Designing a minibinder against a Terrabacteria N-acetyltransferase

The target is an N-acetyltransferase from the Terrabacteria group, or possibly one domain of it: MRYISSKHIPTEELQKLYNDAGWFNYTYDLNKLNQAFSHSLYVLSVWDDTELIGLIRLVGDGISIVLIQDLLVKTKYQNQGIGSSLIDKVLKRYKDVMQIVCLTDNQENTKSFYKKRGLSHVSNYNVVAMAEIKPHI

The starting binder is: SPLSDEVIEIITKFQLRLFLILLNAESKEEREAAEDMVYNLKIIKRKGGATKEDLKEIAKEMDEVFPGKDFLELV

Folding the sequences together gives this model.
């Protein structure tokens, strides 16, 4: 498997990966999804030859804040350490950034995954998250 | 869909410049970044569908990664 840092990923491969995860809200408008990728701070993808296996997509300025927006691994490749490799690589790359944040599933295994890497619930910093979330891109 | 002759020509120019960067790479980070871009262009070429506009965005990304190499001028 090969890890690649590039914001350009073929649209067919993005559609397959996001739909495999059930993230149809992102593939609703593929042109906007591609535009979101081009406006991202950093994208790290993992490939088996020409098949996209997974990716992590970051937004932010890379100095004061990095937001982990997407972390996806195709279902059949899960539980092989690929998701851990993706996040550990970007945490190393941005080890000096002031804030690293994500919004993630309210599941214990997902929370534990990020907590092991030093991300805490925002209430530990005496702040809250405020959001409006629309149904699709 | 097959890439146009214009798009293929631009990809070829990108690959040639990336090989020059590889020949002159002074750090592991620069070498690895150039190798990743070569691999990405291989994927783009095999998958097809890329437009000149897509190559402009790729060139902008490469110019951020390799300052002063002027990839956008090749488009």
């Amino acid at each position: 498997m090969r890890y690649i840092s590039s914001k350009h990923i073929p649209t067919e491969e993005l559609q397959k990966l996001y739909n495999d995860a059930g993230w149809f809200n992102y593939t609703y408008d593929l042109n906007k999804l591609n535009q979101a990728f081009s406006h991202s701070l950093y994208v790290l993808s993992v490939w088996d030859d020409t098949e996209l296996i997974g990716l992590i997509r970051l937004v932010g300025d890379g100095i004061s804040i990095v937001l982990i927006q997407d972390l996806l691994v195709k279902t059949k490749y899960q539980n092989q350490g690929i998701g851990s490799s993706l996040i550990d690589k970007v945490l190393k790359r941005y080890k000096d950034v002031m804030q690293i944040v994500c919004l993630t599933d309210n599941q214990e295994n997902t929370k534990s995954f990020y907590k092991k890497r030093g991300l805490s619930h925002v209430s530990n910093y005496n702040v809250v998250a405020m959001a409006e979330i629309k149904p699709h891109i | 869909s097959p890439l146009s002759d214009e798009v293929i020509e631009i990809i070829t120019k990108f690959q040639l410049r990336l090989f020059l960067i590889l020949l002159n790479a002074e750090s592991k980070e620069e070498r690895e970044a150039a190798e990743d871009m070569v691999y990405n262009l291989k994927i783009i070429k095999r998958k097809g569908g890329a437009t000149k506009e897509d190559l402009k965005e790729i060139a902008k990304e490469m110019d951020e990664v390799f300052p002063g190499k002027d990839f956008l001028e090749l488009v």

All structures here are computer models, and every effect on binding is predicted from those models rather than measured.

1. What does M37Y, in the binder's second helix, do to the starting design? Predicted affinity is essentially unchanged. Methionine only grazes the target's Ser5, and tyrosine does little more, brushing Ser5 and Ser6. Binder Glu64 loses its salt bridge to target Lys7 at no evident net cost. The starting design stays.

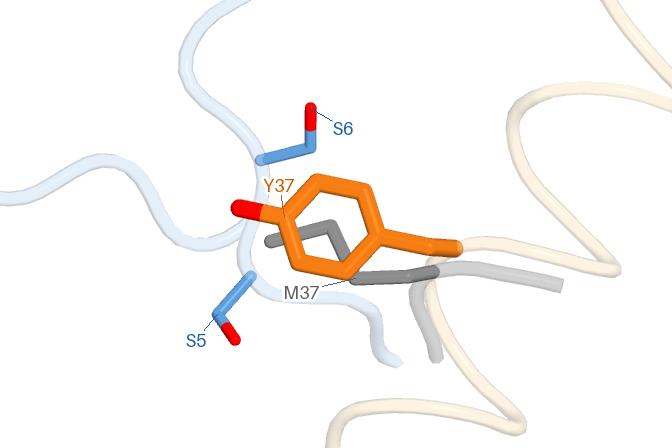
M37Y beside target Ser5 and Ser6, with the old side chain in gray, the new one in orange and target residues in blue. Here and below, any dashes link polar atoms that lie close in one sampled model; the description keeps to bonds found in a majority of the models.

2. How does N40D/I43T/E61L/E64S, spanning the second and third helices, fare? The calculation strongly disfavors it and finds no reliable bound arrangement. The original Asn40 and Glu61 hydrogen-bond to the target's Ser6, Ile43 rests against its Pro10 and Trp47, and Glu64 pairs with its Lys7. Disturbing so much together may leave too little to seat the binder, but no single mutation can be blamed.

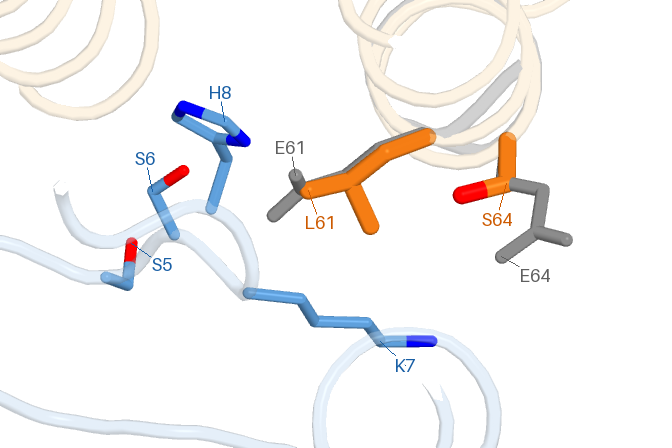
E61L/E64S near target Ser5, Ser6, Lys7 and His8, with the variant laid onto the earlier design's pose.

3. What about N40Y, in the second helix? It is predicted to bind far better. Asparagine lies against the target's Ile4 and Ser6 and hydrogen-bonds to Ser6. Tyrosine still touches both, reaches target Trp47, and hydrogen-bonds to the backbone of His8 instead. A ring that covers nonpolar surface while offering a hydroxyl seems well suited to this mixed patch. This variant becomes the best design so far.

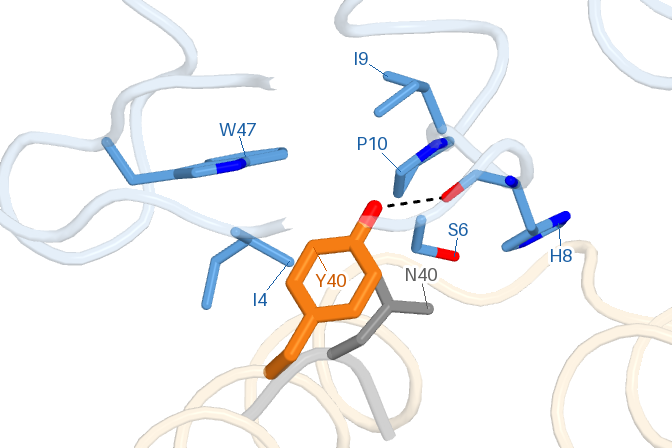
N40Y among target Ile4, Ser6, His8 and Trp47.

4. With Tyr40 in place, what comes of D54L in the third helix? Predicted affinity decreases. Leucine lies against the target's His8 just as aspartate does, so it finds no new partner. Meanwhile binder Tyr40 loses target Trp47, and binder Ile44 shifts from target His8 to Pro10. These rearrangements may matter more than the substitution itself, and the variant is dropped.

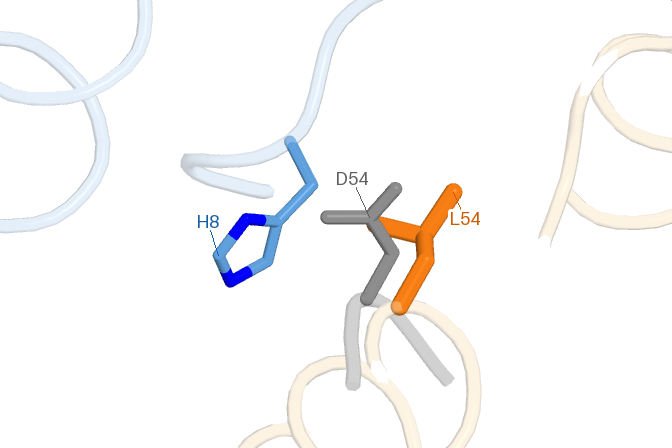
D54L next to target His8.

5. And D36E, which lengthens an acidic side chain in the second helix? It is predicted to weaken binding greatly. Aspartate sits against the target's Arg2 in a salt bridge, whereas glutamate only skims Tyr3 and Ile4. Binder Tyr40 also parts from target Trp47. In this setting the same charge on a longer arm apparently misses its partner, so Asp36 stays.

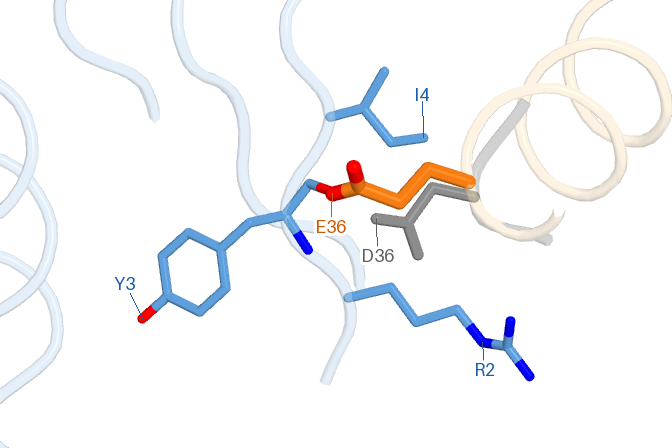
D36E near target Arg2, Tyr3 and Ile4.

6. What happens with Y40K? This variant is predicted to bind much worse. Lysine holds no consistent contact with the target, and the binder docks differently. A flexible, charged chain is probably a poor substitute for a ring lying against the target's Ile4 and Trp47.

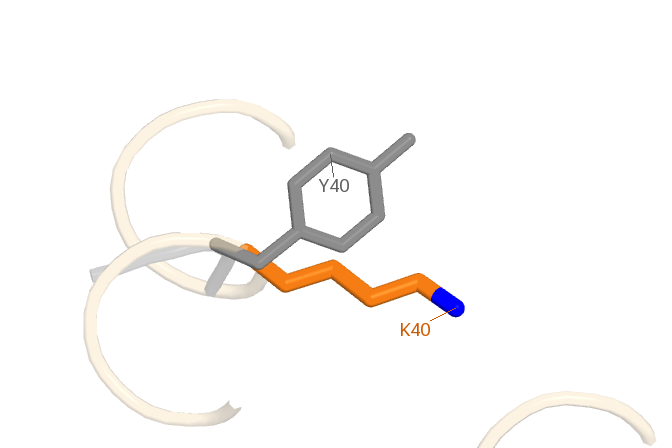
Y40K, with the old binder laid onto the new pose and no target residue close enough to draw.

7. How does Y40T compare with the best design so far? The calculation disfavors it. Threonine touches only the target's Ser6, giving up Ile4, Trp47 and the hydrogen bond to the His8 backbone. It appears too short to span the patch, and new hydrogen bonds from binder Asp36 to target Ser5 do not make up the difference. Tyr40 is kept.

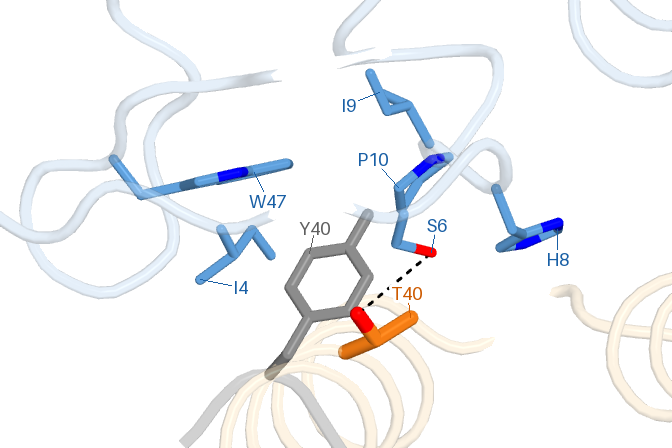
Y40T with target Ile4, Ser6, His8 and Trp47.

8. What is the effect of K47M, further along the second helix? It is predicted to destabilize the complex severely. Methionine preserves lysine's contact with the target's Pro10, Glu13 and Thr50, but cannot form the salt bridge to Glu13 or the hydrogen bond to the Thr50 backbone. Those polar links seem to outweigh any relief from removing a positive charge near target Lys16.

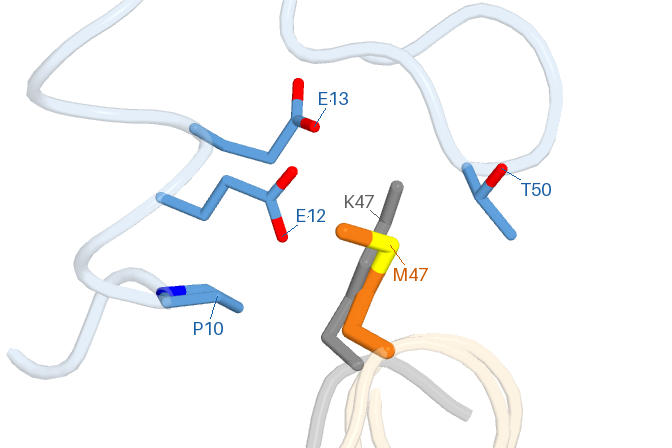
K47M among target Pro10, Glu12, Glu13 and Thr50.

9. What follows from I43Y, one helical turn earlier? Predicted affinity falls steeply, and the modelling settles on no trustworthy complex. Isoleucine nestles against the target's Trp47 and Thr50. A long, rigid ring may not fit there, though without a dependable structure that remains a guess.

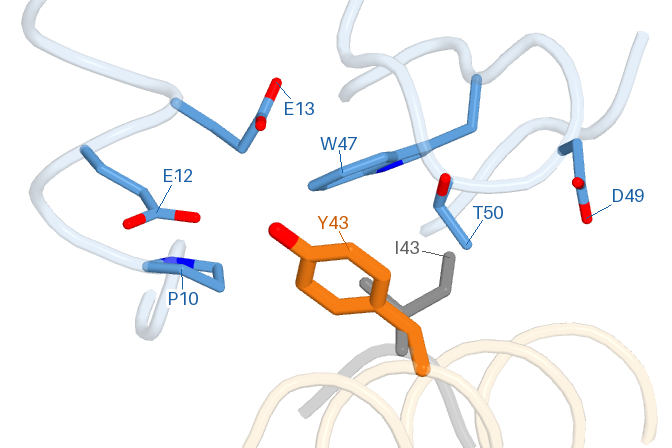
I43Y near target Pro10, Trp47, Asp49 and Thr50.

10. Where does Y39H/Y40M/I43H/E61A leave the design? It is strongly disfavored by the calculation, with no convincing docked position. Binder Tyr39, Tyr40 and Ile43 all touch the target's Trp47, while Glu61 hydrogen-bonds to its Ser6 and the Lys7 backbone. Replacing that nonpolar cluster and its polar support together plausibly undoes the site, although the individual effects cannot be separated.

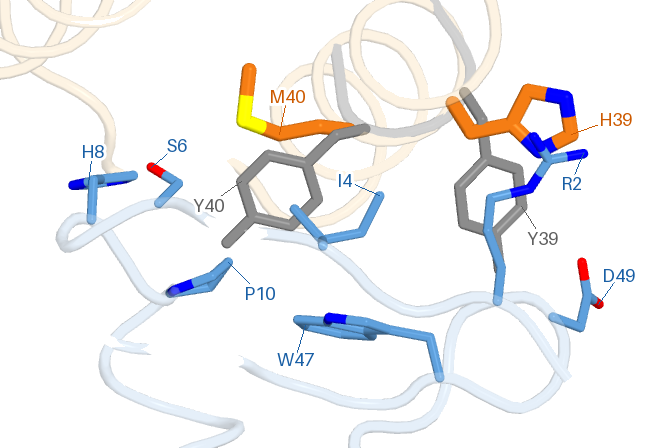
Y39H/Y40M near target Arg2, Ile4, Trp47 and Asp49, with the variant laid onto the earlier design's pose.

11. What does E35D, which shortens an acidic side chain in the second helix, bring? It is predicted to strengthen binding. Glutamate makes only glancing contact with the target's Arg2, whereas aspartate forms a salt bridge with it, accompanied by a backbone hydrogen bond. The shorter chain probably holds the charge in a better place. The best design so far now carries N40Y/E35D.

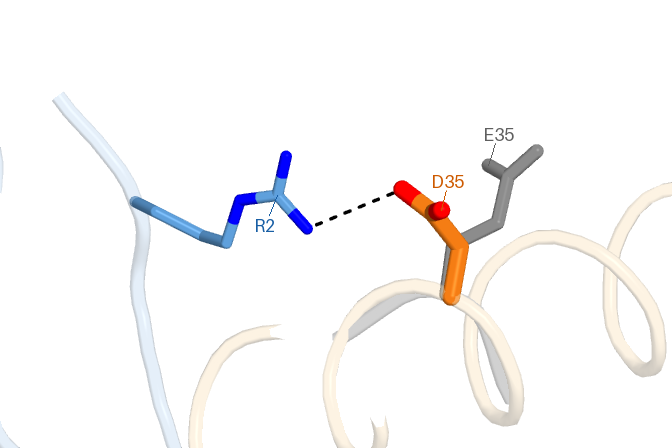
E35D beside target Arg2.

12. How does M37Y behave in this background? Predicted affinity drops sharply. Methionine has no lasting target contact here, and tyrosine adds a hydrogen bond to the backbone of the target's Ser5. However, binder Tyr39 loses target Ile4 and Trp47, and binder Ile44 leaves target His8. The new bond may come at the price of packing elsewhere, so Met37 stays.

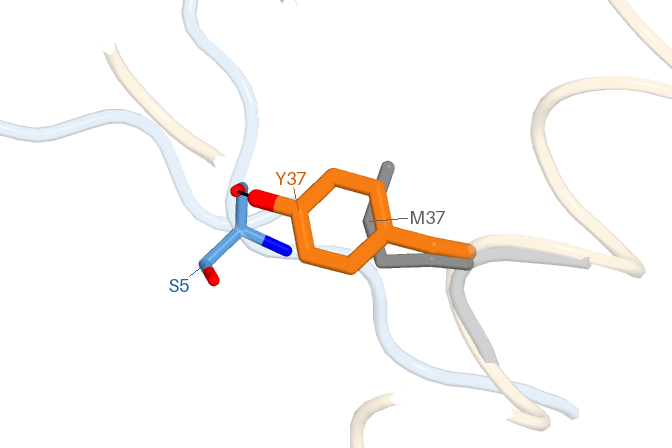
M37Y next to target Ser5.

13. And D36E, now that Asp35 is its neighbor? The variant is predicted to bind far worse. Glutamate trades the salt bridge with the target's Arg2 for contact with Ile4 and hydrogen bonds to the side chain and backbone of Ser5. Binder Asp35 loses its backbone hydrogen bond to target Arg2, and binder Tyr39 and Tyr40 both leave target Trp47. Here the gains apparently fail to cover the losses.

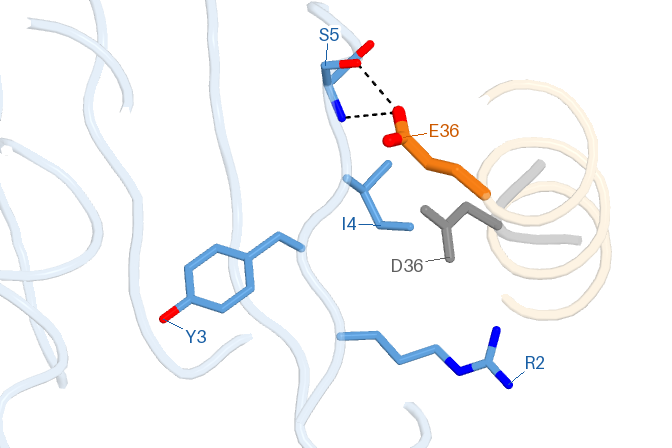
D36E near target Arg2, Ile4 and Ser5.

14. What of Y40L/K47F/A50L/E57F, which runs from the second helix through a loop into the third? It is predicted to destabilize the complex greatly. Leu40 keeps the target's Ile4 and Ser6 but loses Trp47 and the His8 hydrogen bond. Phe47 touches target Pro10 and Glu13 without lysine's polar links. Leu50, like alanine, hardly reaches target His8, while Phe57 adds target Lys7 and His8 to its contact with Ser38. The losses at binder positions 40 and 47 are likely contributors, given the single mutations there.

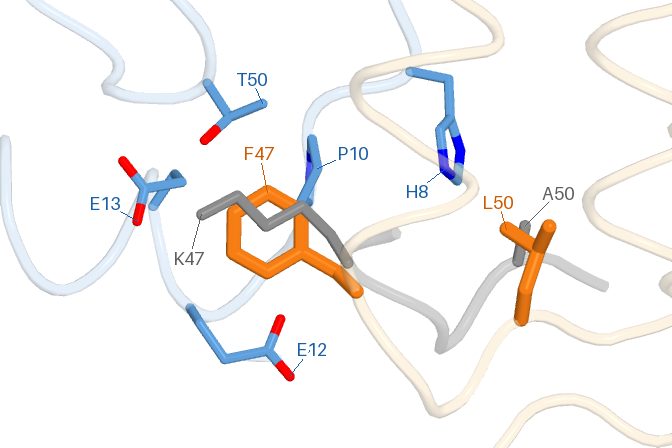
K47F/A50L near target His8, Pro10, Glu13 and Thr50.

15. What does the calculation make of K47T? It is predicted to weaken binding. Threonine retains only the target's Pro10, losing Glu13 and Thr50 along with the salt bridge and hydrogen bond. This again suggests that the position needs lysine's charged tip. The contacts do not explain why the penalty is smaller than with methionine.

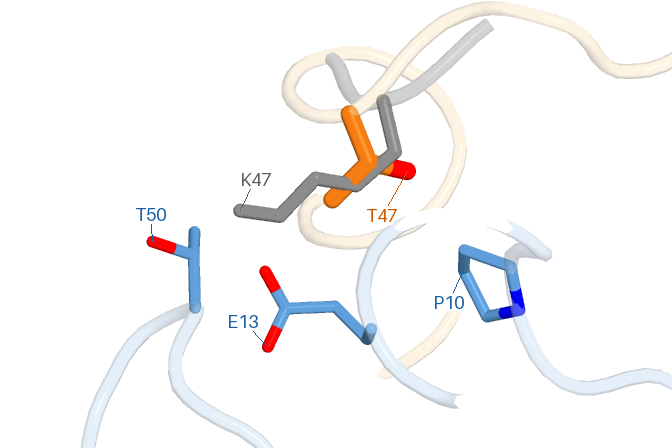
K47T with target Pro10, Glu13 and Thr50.

16. How does D36K/D54Y/E57T/I58N turn out? Predicted affinity decreases greatly. The binder takes up a different position, and none of the new residues keeps a stable hold on the target. Lys36 puts a positive charge where aspartate pairs with the target's Arg2, which could be repulsive. The third-helix contacts with target His8 and Ser38 vanish too, so the cause may be shared.

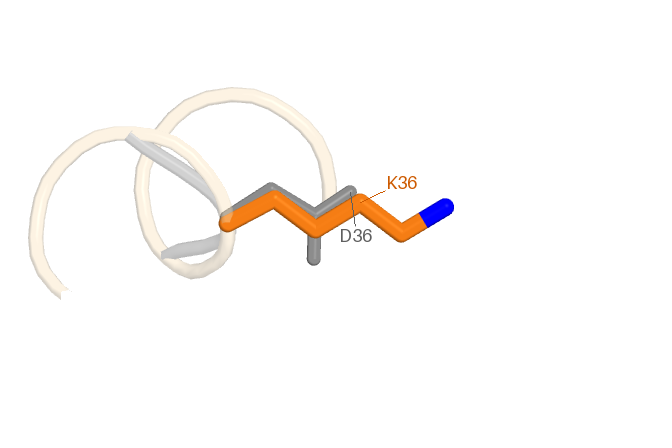
D36K, with the old binder laid onto the new pose and no target residue near enough to show.

17. What results from D35N/Y40W/I43V/E57D? This variant is predicted to bind worse. Asn35 keeps the backbone hydrogen bond to the target's Arg2 but has no charge for the salt bridge. Trp40 spreads further than tyrosine, onto target Ile9 and Pro10, and hydrogen-bonds to Ser6 in place of the His8 backbone. Val43 still meets target Trp47, while Asp57 lets go of target Ser38. Broader contact at one position does not ensure a better prediction, though tryptophan's own effect is unknown.

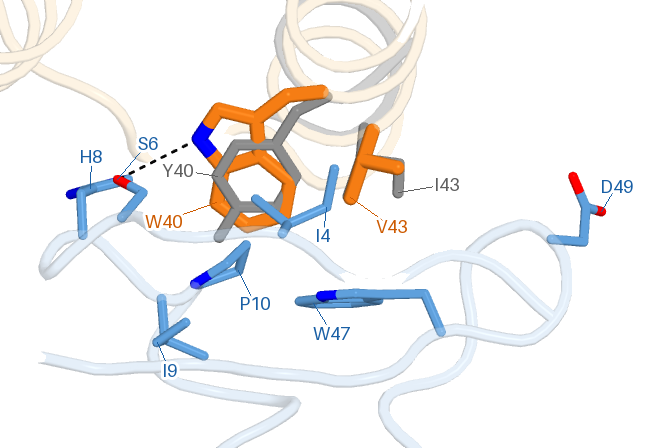
Y40W/I43V among target Ile4, Ser6, Ile9, Pro10 and Trp47.

18. What happens with D36E/M37Y/I43L/D54L? It is predicted to stabilize the complex, and becomes the best design so far. Glu36 leaves the target's Arg2 to lie against Ile4 and hydrogen-bond to Ser5, while Tyr37 just brushes target Ser6. Leu43 adds target Thr50 to its contact with Trp47, and Leu54 adds target Pro10 to His8. Binder Lys47 gains a salt bridge to target Glu12, although binder Asp35 loses its bonds to target Arg2. D36E, M37Y and D54L were each disfavored alone in at least one background, which suggests that they depend on their neighbors. I43L is never tested alone, so it cannot be given the credit.

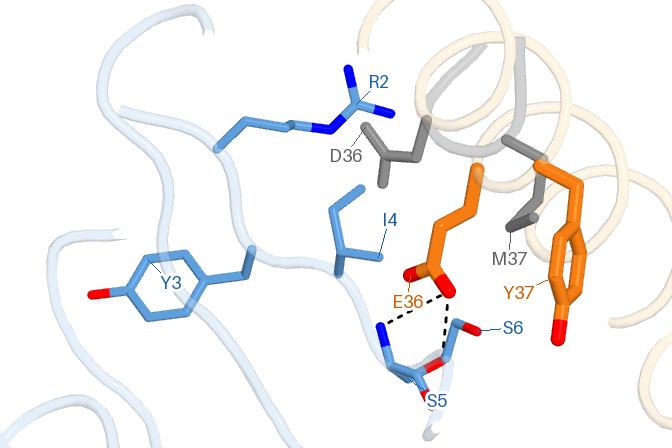
D36E/M37Y near target Arg2, Ile4, Ser5 and Ser6.

The best design overall carries E35D/D36E/M37Y/N40Y/I43L/D54L. It has a confidently modelled interface and is predicted to bind far better than the start.

Its sequence is: SPLSDEVIEIITKFQLRLFLILLNAESKEEREAADEYVYYLKLIKRKGGATKELLKEIAKEMDEVFPGKDFLELV

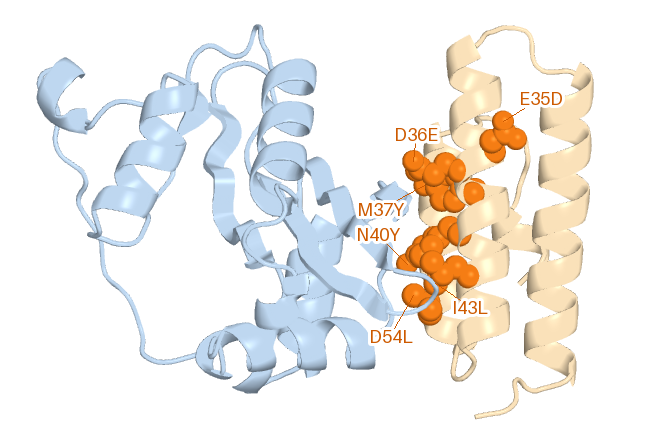
The whole final complex, with the target in pale blue, the binder in pale orange and the side chains that differ from the start as orange spheres.

What, then, does this target want from a binder? The predictions favor a second helix anchored at positions 40 and 47. Position 40 does best with tyrosine, whose ring covers the target's Ile4, Ser6 and Trp47 while it hydrogen-bonds to the His8 backbone. Position 47 does best with lysine, lying along target Pro10 and pairing with Glu13 and, in the final design, Glu12. Between them, a medium-sized aliphatic residue at 43, leucine or isoleucine, suits target Trp47 and Thr50.

Around these anchors, the favored design sets Tyr39 against target Arg2 and Ile4, and Arg46 against target Asp49. From the third helix, Leu54 and Glu57 touch target His8, and Glu61 hydrogen-bonds to target Ser6 and the Lys7 backbone. The predictions support acidic residues at binder positions 35 and 36, either as aspartates facing target Arg2 or, in the final combination only, with Glu36 turned toward target Ser5.

The predictions argue against lysine or threonine at binder position 40, tyrosine at 43, an uncharged residue at 47, and replacing several central contacts at once. They also caution against making D36E, M37Y or D54L singly, since these mutations are favored only together and alongside I43L.